The target was a DNA-binding protein from Bacillales, or possibly one domain of it. The site was a face of β-strands and adjoining loops, where acidic side chains bordered a hydrophobic patch near the C-terminal tail.

Target sequence: MKIKITKSGMKKDEGFFRTEFGEGRGIWCGAPVEPDTETDVEFELSELLMRWVDILPVPTSEFNTRLEGDKVVFTGVLENIEEDGTGFLRIGEGLVMFECLGEPMALGVFVEVQVRNVSIYPLSI

Starting nanobody (VHH) sequence: QLQLVESGGGLVQAGGSMRLSCAASRNSKVLVFGWHRQAPGKQRELVARILGRTTNYADSVKGRFTISRDNTKNTVYLQMNSLKVEDTAVYYCAALLSLRSDAYWGQGTQVTVSS

Every structure and binding effect described here was predicted by computation, and none was measured. Residues are numbered sequentially along each chain, without an antibody numbering scheme.

At the start, binder Leu31, Leu51 and Leu99, one from each CDR loop, covered the target's Phe88, Leu95, Met97 and Tyr121. Binder Lys29, Arg49 and Arg100 formed salt bridges with the acidic border, while the target's terminal Ile125 nestled among binder Val32, His36, Ala94, Leu96 and Trp105. Each candidate was built from and compared with the best design so far, called the reference.

The first candidate combined Ala95Phe, Arg100Ile and Ala103Phe in CDR3 and was far less likely to bind, by the model. No reliable pose emerged. Arg100 had paired with target Glu44 and rested against Tyr121, while both alanines had grazed the target's tail. Lost charge or crowding by the new rings could have been responsible, but the effects were not separable.

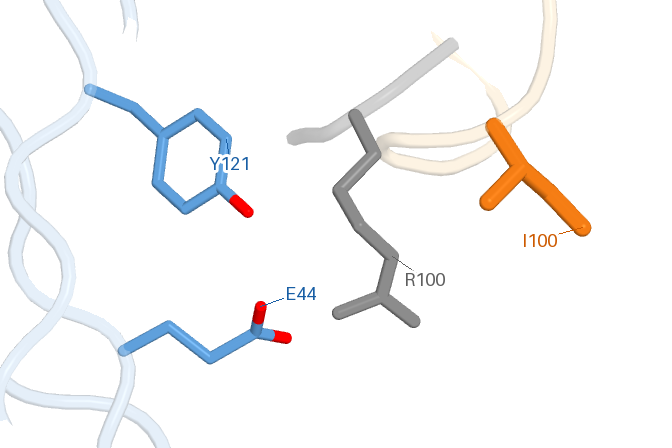
Arg100Ile is laid onto the earlier pose beside target Glu44 and Tyr121, with the old side chain gray, the new one orange and target residues blue. Throughout, dashed lines are the polar contacts of just the one model drawn; the discussion ignores those that don't recur across predictions.

Arg49Lys, in CDR2, was predicted to be tolerated, and the reference stayed. Lysine preserved the salt bridge to target Asp40 and the contact with Leu123, but both it and binder His36 lacked the earlier hydrogen bonds to the Ile125 backbone. A new hydrogen bond from binder Thr54 to target Glu79 may have compensated.

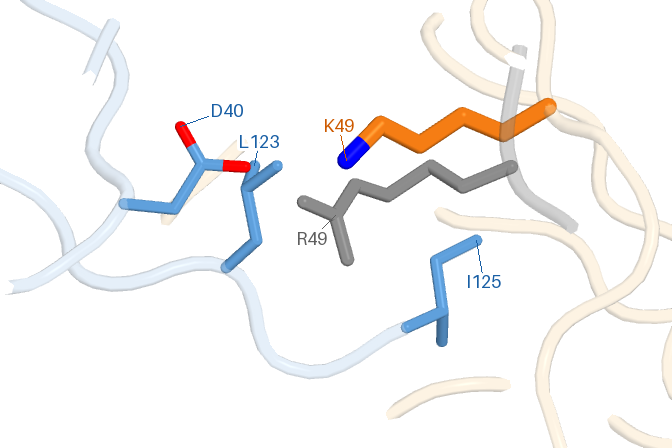
Arg49Lys is shown with target Asp40, Leu123 and Ile125.

With Asn56Arg in CDR2 and Leu99Phe in CDR3, the modelled interface improved, and this candidate became the reference. Asparagine had scarcely reached target Asp40, whereas the longer, positive arginine formed a salt bridge with it. Phenylalanine kept leucine's contacts with target Glu42, Met97 and Tyr121 and extended to Glu44. Charge pairing, broader packing or both could explain the gain.

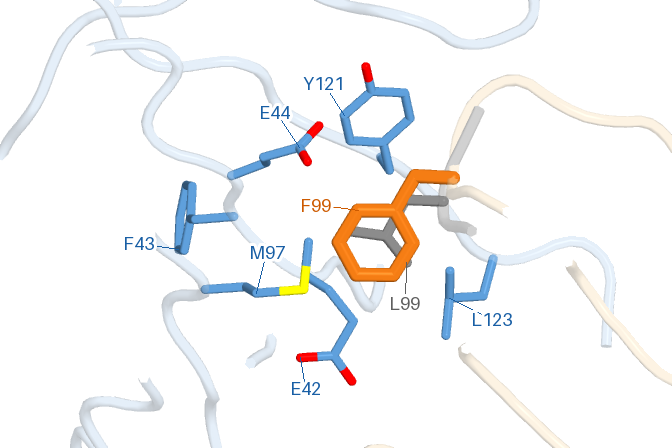
Leu99Phe is shown among target Glu42, Glu44, Met97 and Tyr121.

Arg49Trp, Arg100Gln and Ala103Val together came out behind in the prediction. Arg49 had lain against target Leu123, and Arg100 had hydrogen-bonded to Tyr121. The binder now adopted another pose, with tryptophan against target Leu56, Val58, Pro59 and Glu112, valine against Pro59 and Thr60, and glutamine hardly engaged. Removing two positive charges while adding bulk may have made the acidic site less suitable.

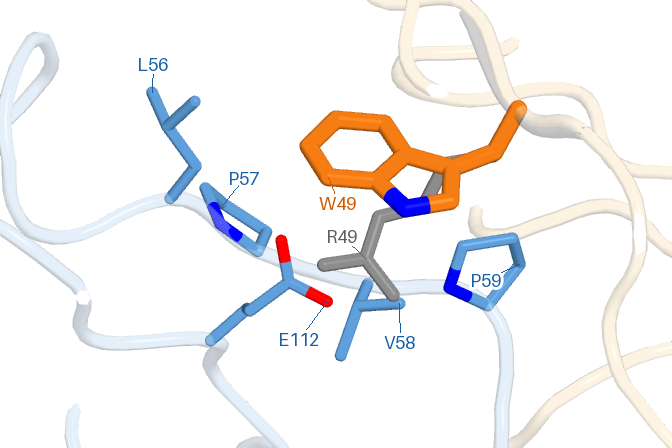
Arg49Trp is shown near target Leu56, Val58, Pro59 and Glu112, with the old binder laid onto the new pose.

Leu31Phe in CDR1, with Leu51Ser and Gly52His in CDR2, was predicted to be severely damaging. The binder could not be placed with confidence. Leu31 had touched target Met97, and Leu51 had covered Glu42, Phe88 and Leu95. Serine would supply much less hydrophobic surface, and the two larger residues might not have fitted, though no single cause was isolated.

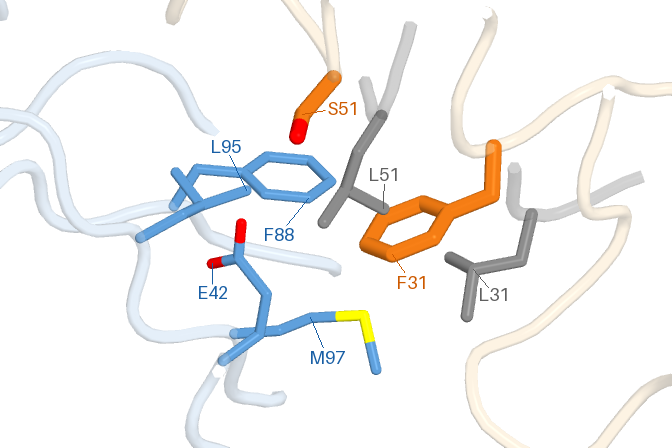
Leu51Ser and Leu31Phe are shown with target Glu42, Phe88, Leu95 and Met97.

Gly52Asp alone came out ahead in the prediction and was carried forward. Glycine had only skirted target Glu82 and Phe88, whereas aspartate leaned on Phe88 and hydrogen-bonded to Asn80. These additions apparently outweighed both the like charge of nearby Glu82 and the loss of the hydrogen bond between binder Thr54 and target Glu79.

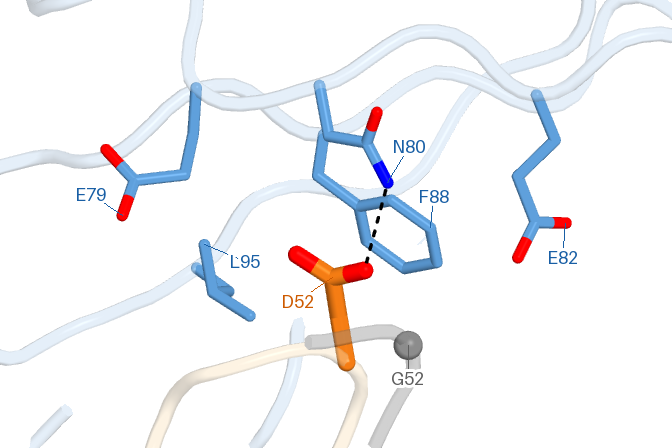
Gly52Asp is shown beside target Asn80, Glu82 and Phe88.

When Asp52Ser was paired with Phe99Leu, the modelled interface deteriorated sharply. Serine maintained the contacts with target Asn80 and Phe88, but leucine gave up the ring's reach to Glu44 and Leu123, making position 99 the likelier cause. Binder Arg49 also lost its packing against target Ile125, and binder Arg56 approached the like charge of target Lys2.

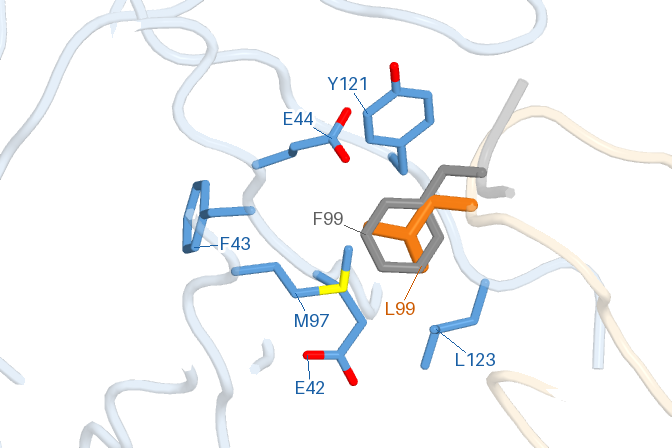
Phe99Leu is shown with target Glu42, Glu44, Met97, Tyr121 and Leu123.

The CDR3 replacement Leu96Gln left the prediction about level and was not adopted. Hydrophobic contact with target Leu123 and Ile125 gave way to a hydrogen bond with Ser124, suggesting that the tail could accept either kind of partner here. Elsewhere, binder Arg49 lost its salt bridge to target Asp40, and binder Phe99 its contact with Leu123.

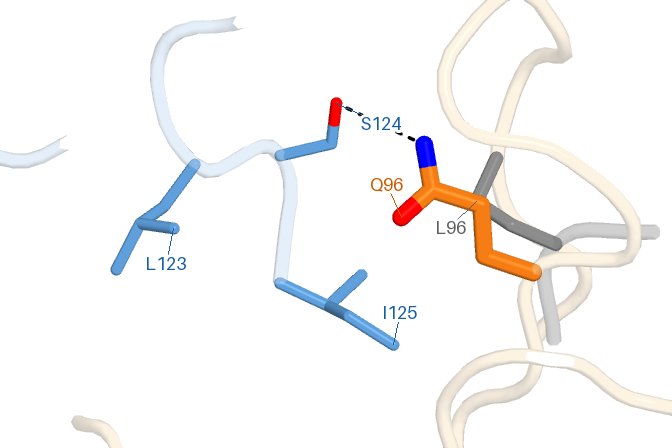
Leu96Gln is shown against target Leu123, Ser124 and Ile125.

Arg100Lys made the binder neither more nor less likely to bind, by the model, so the reference stood. Both side chains lay against target Tyr121, a contact that the long aliphatic stem of either could plausibly supply.

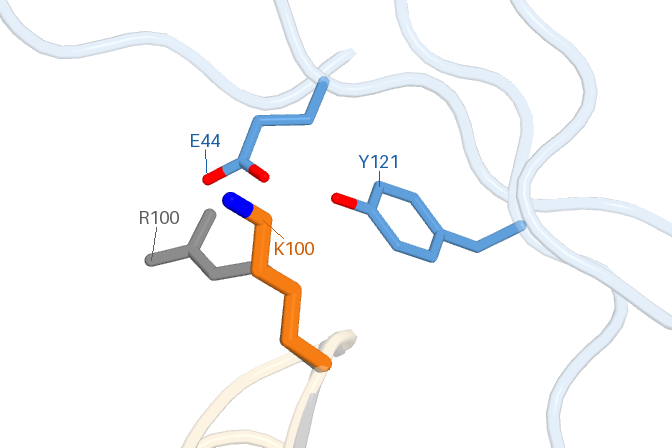
Arg100Lys is shown near target Glu44 and Tyr121.

The combination of Leu51Ile, Asp52Ser and Leu96Gln was predicted to be advantageous and became the reference. Isoleucine covered the same target residues as leucine, and glutamine again bonded to target Ser124. Serine held on to target Asn80 and Phe88 while replacing the like-charge encounter at Glu82 with a hydrogen bond. Binder Arg56 gained a salt bridge to target Glu93, although Arg49 parted from target Asp40, and Phe99 from target Glu44 and Leu123. Relief of repulsion was a plausible contributor, but serine had also appeared in the poor Phe99Leu candidate, and its own effect was not isolated.

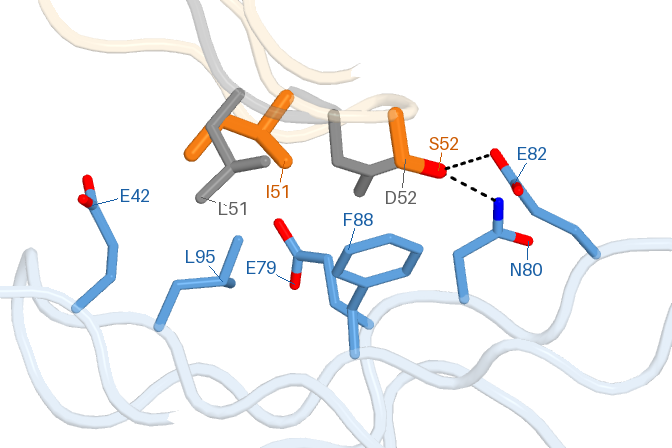
Asp52Ser and Leu51Ile are shown with target Glu42, Asn80, Glu82, Phe88 and Leu95.

On this new reference, Arg100Lys was again predicted to be tolerated and was not kept. Lysine stayed against target Tyr121 without arginine's hydrogen bond to it, which implied that the bond contributed little.

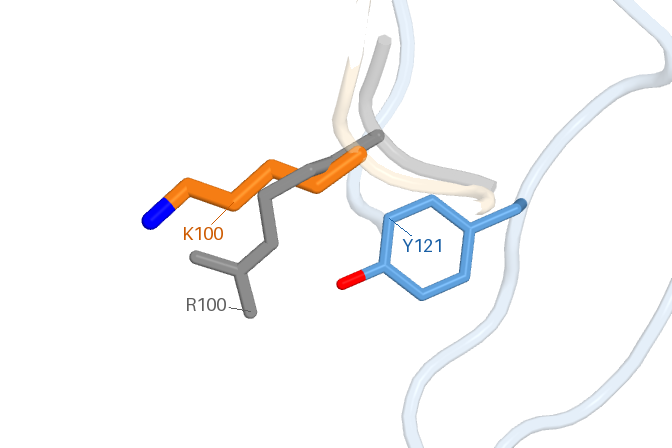
Arg100Lys is shown beside target Tyr121.

A candidate carrying Phe33Trp in CDR1, Arg49Lys and Arg100Ser fell far behind in the prediction. Arg49 had linked target Glu42 with Leu123 and Ile125, but lysine paired with Glu82 in a different pose, and neither tryptophan nor serine found a steady contact. Since lysine alone had been tolerated earlier, the accompanying replacements or the changed background probably mattered.

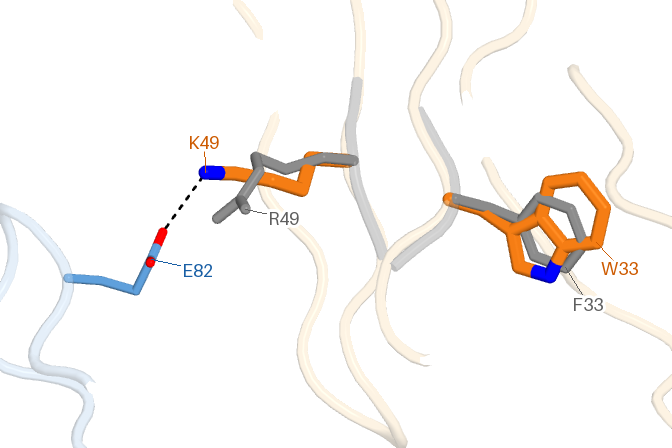
Arg49Lys and Phe33Trp are shown with target Glu82, with the old binder laid onto the new pose.

Thr54Ser, Gln96Arg and Phe99Ala made binding much less likely, by the model. Serine lost threonine's hydrogen bond to target Glu79, and alanine retained Tyr121 but no longer reached Glu42 or Met97. Arg96 kept the bond to target Ser124 and added a salt bridge to Glu42, while binder Arg100 paired with target Glu44. The extra charge pairs apparently could not offset the lost packing and hydrogen bonding.

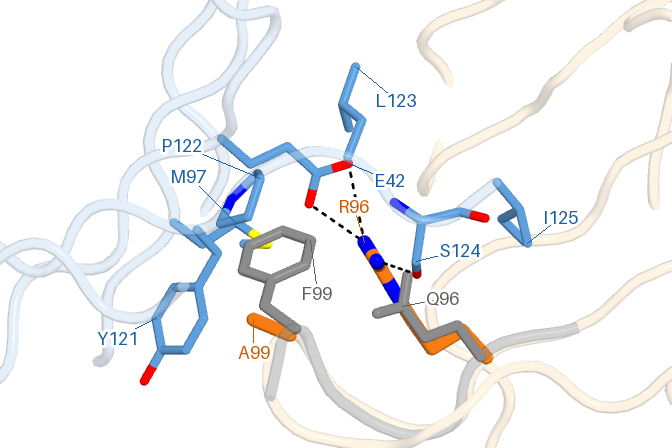
Phe99Ala and Gln96Arg are shown with target Glu42, Met97, Tyr121, Ser124 and Ile125.

Under Phe33Leu, Arg49Ser and Arg56Phe, the modelled interface deteriorated greatly. Neither leucine nor serine made a lasting contact, so Arg49's hold on target Glu42 and the tail was gone. Phenylalanine merely brushed target Glu93 and Leu95, where Arg56 had formed salt bridges with Asp40 and Glu93. Stripping positive charge from this acidic edge was the most plausible explanation.

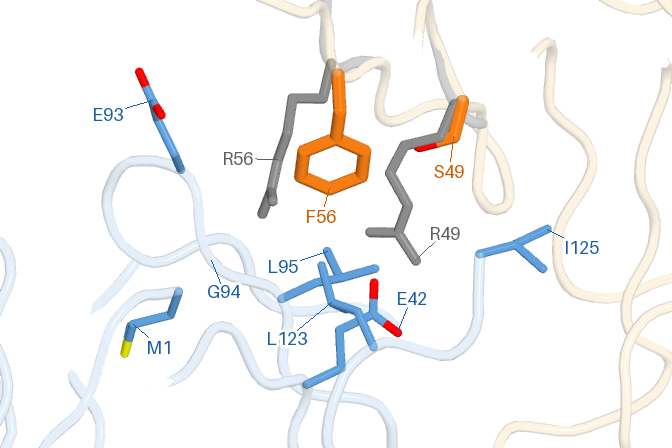
Arg56Phe and Arg49Ser are shown with target Glu42, Glu93, Leu95, Leu123 and Ile125.

Ser52Leu with Arg56Asn was predicted to be highly damaging. Leucine still met target Phe88 but had no hydroxyl to offer Asn80 and Glu82, and the short, neutral asparagine could not sustain the salt bridges to Asp40 and Glu93. Binder Leu31 and Ile51 also slipped off target Met97 and Phe88, respectively, suggesting that the disturbance spread to the hydrophobic patch.

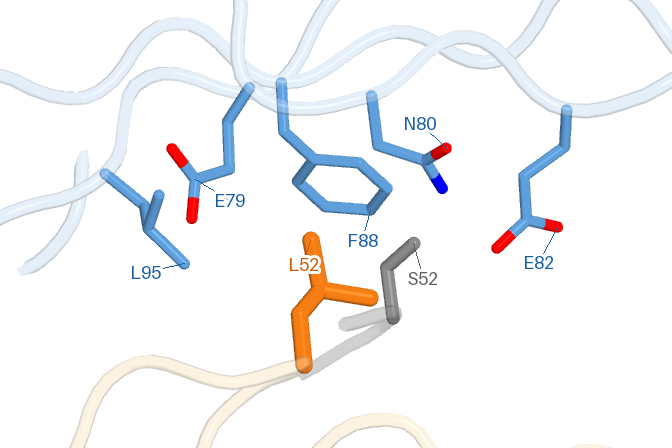
Ser52Leu is shown beside target Asn80, Glu82 and Phe88.

Ser101Pro, in CDR3, came out roughly even in the prediction, leaving the reference unchanged. Both residues made only glancing contact with target Ser124, and the loop seemed to accommodate proline's rigidity. Binder Gln96 gained contact with target Ile125, while binder Arg100 lost its hydrogen bond to Tyr121.

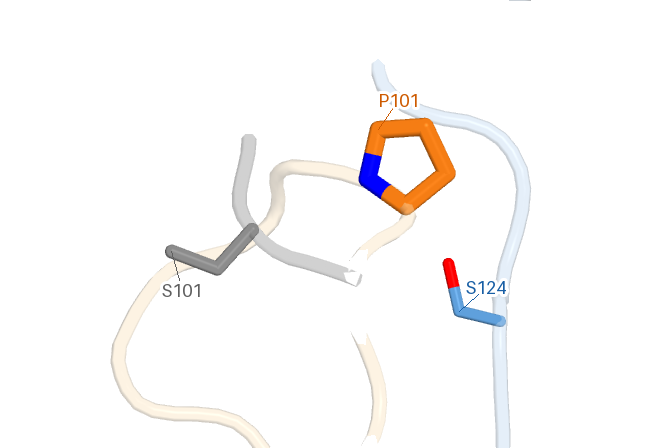
Ser101Pro is shown near target Ser124, with the old binder laid onto the new pose.

The candidate with Arg49Thr, Ile51Val and Arg56Lys was less likely to bind, by the model. Each side chain became shorter. Threonine lost the salt bridge to target Glu42 and most contact with the tail, and valine kept Phe88 and Leu95 but not Glu42. Lysine bonded to the backbone of target Glu93 without forming salt bridges, hinting that arginine's reach and shape mattered as well as its charge.

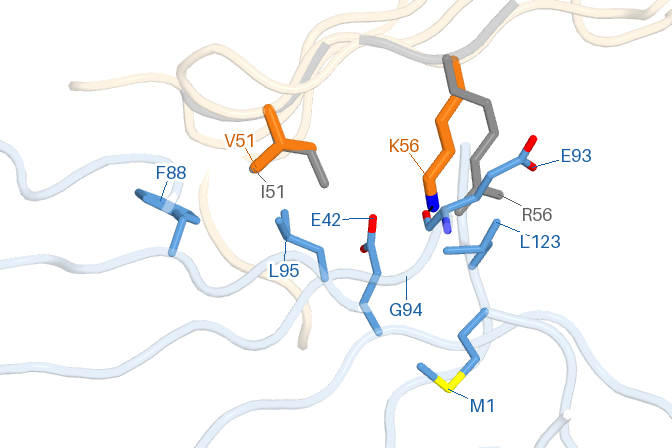
Ile51Val and Arg56Lys are shown with target Glu42, Phe88, Glu93 and Leu95.

Pairing Val32Asp in CDR1 with Arg56Lys put the candidate far behind in the prediction. Valine had helped enclose target Ile125, whereas aspartate had no stable partner. The pose changed, taking lysine to target Asp84 and Thr86. A carboxylate would probably be unwelcome beside a hydrophobic terminal residue, although the lysine may have shared responsibility.

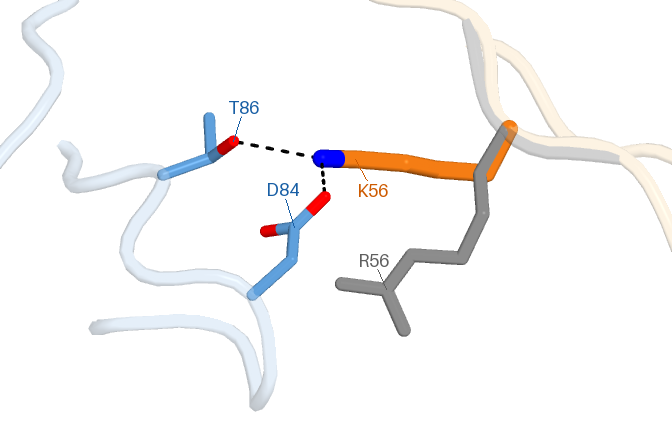
Arg56Lys is shown near target Asp84 and Thr86, with the old binder laid onto the new pose.

With Arg56Asn and Phe99Val, the modelled interface deteriorated markedly. Asparagine kept the hydrogen bond to the backbone of target Glu93 but lost the salt bridges, and valine touched target Met97 and Tyr121 without reaching Glu42. Binder Arg49 switched from target Glu42 to Asp40, and binder Ser52 lost its bond to Glu82. A new salt bridge from binder Arg100 to target Glu44 evidently did not compensate.

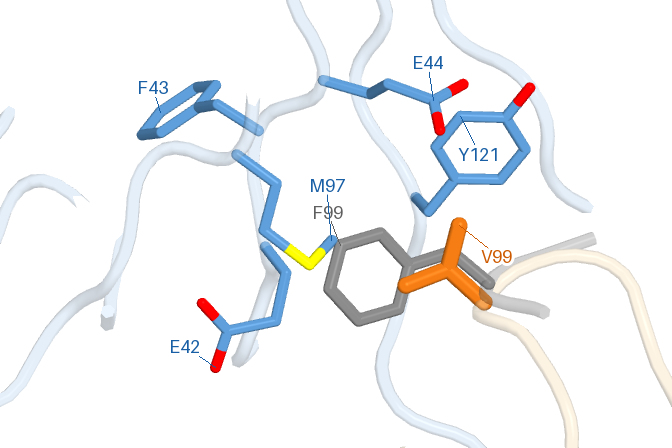
Phe99Val is shown with target Glu42, Glu44, Met97 and Tyr121.

The best design of the series was the reference established by Leu51Ile, Asp52Ser and Leu96Gln. Relative to the start it carried Leu51Ile, Gly52Ser, Asn56Arg, Leu96Gln and Leu99Phe. It came out far ahead of the start in the prediction, with a confidently modelled interface.

Its sequence: QLQLVESGGGLVQAGGSMRLSCAASRNSKVLVFGWHRQAPGKQRELVARIISRTTRYADSVKGRFTISRDNTKNTVYLQMNSLKVEDTAVYYCAAQLSFRSDAYWGQGTQVTVSS

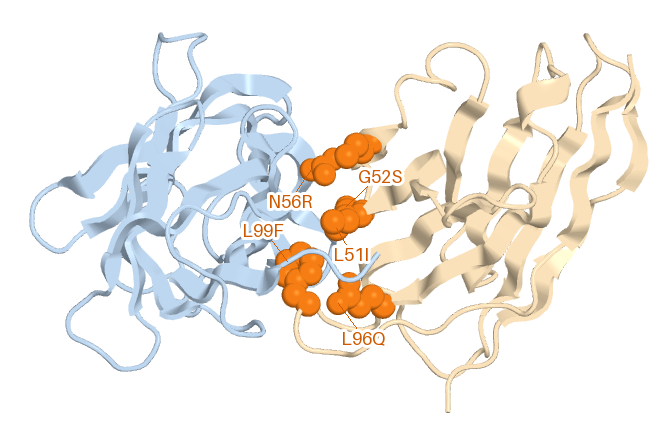
The whole complex is shown with the target pale blue, the binder pale orange and the side chains that differ from the start as orange spheres.

Overall, the predictions favored a binder that covered the hydrophobic patch, enclosed the tail and met the acidic border with long, positive side chains. On the patch, they favored phenylalanine at binder position 99 against target Met97 and Tyr121, and leucine or isoleucine at 51 against Phe88 and Leu95. Position 52 suited a small hydrogen-bonding residue, with serine engaging both target Asn80 and Glu82. At the border, the preferred arrangement placed binder Arg56 between target Asp40 and Glu93, and binder Arg49 between Glu42 and the tail. The best design also kept binder Lys29 against target Glu82 and Asp84, Leu31 on the patch, and Val32, His36, Ala94 and Trp105 around target Ile125, though none of these was varied alone.

The predictions allowed leucine or glutamine at binder position 96, arginine or lysine at 100, and serine or proline at 101. They disfavored candidates that shrank Phe99, removed the charge at 49, replaced Arg56, put a bulky residue at 52 or an acid at 32, or added large rings at 95 and 103. Those cautions rested on combined replacements, so they were firmer for the combinations than for any single position.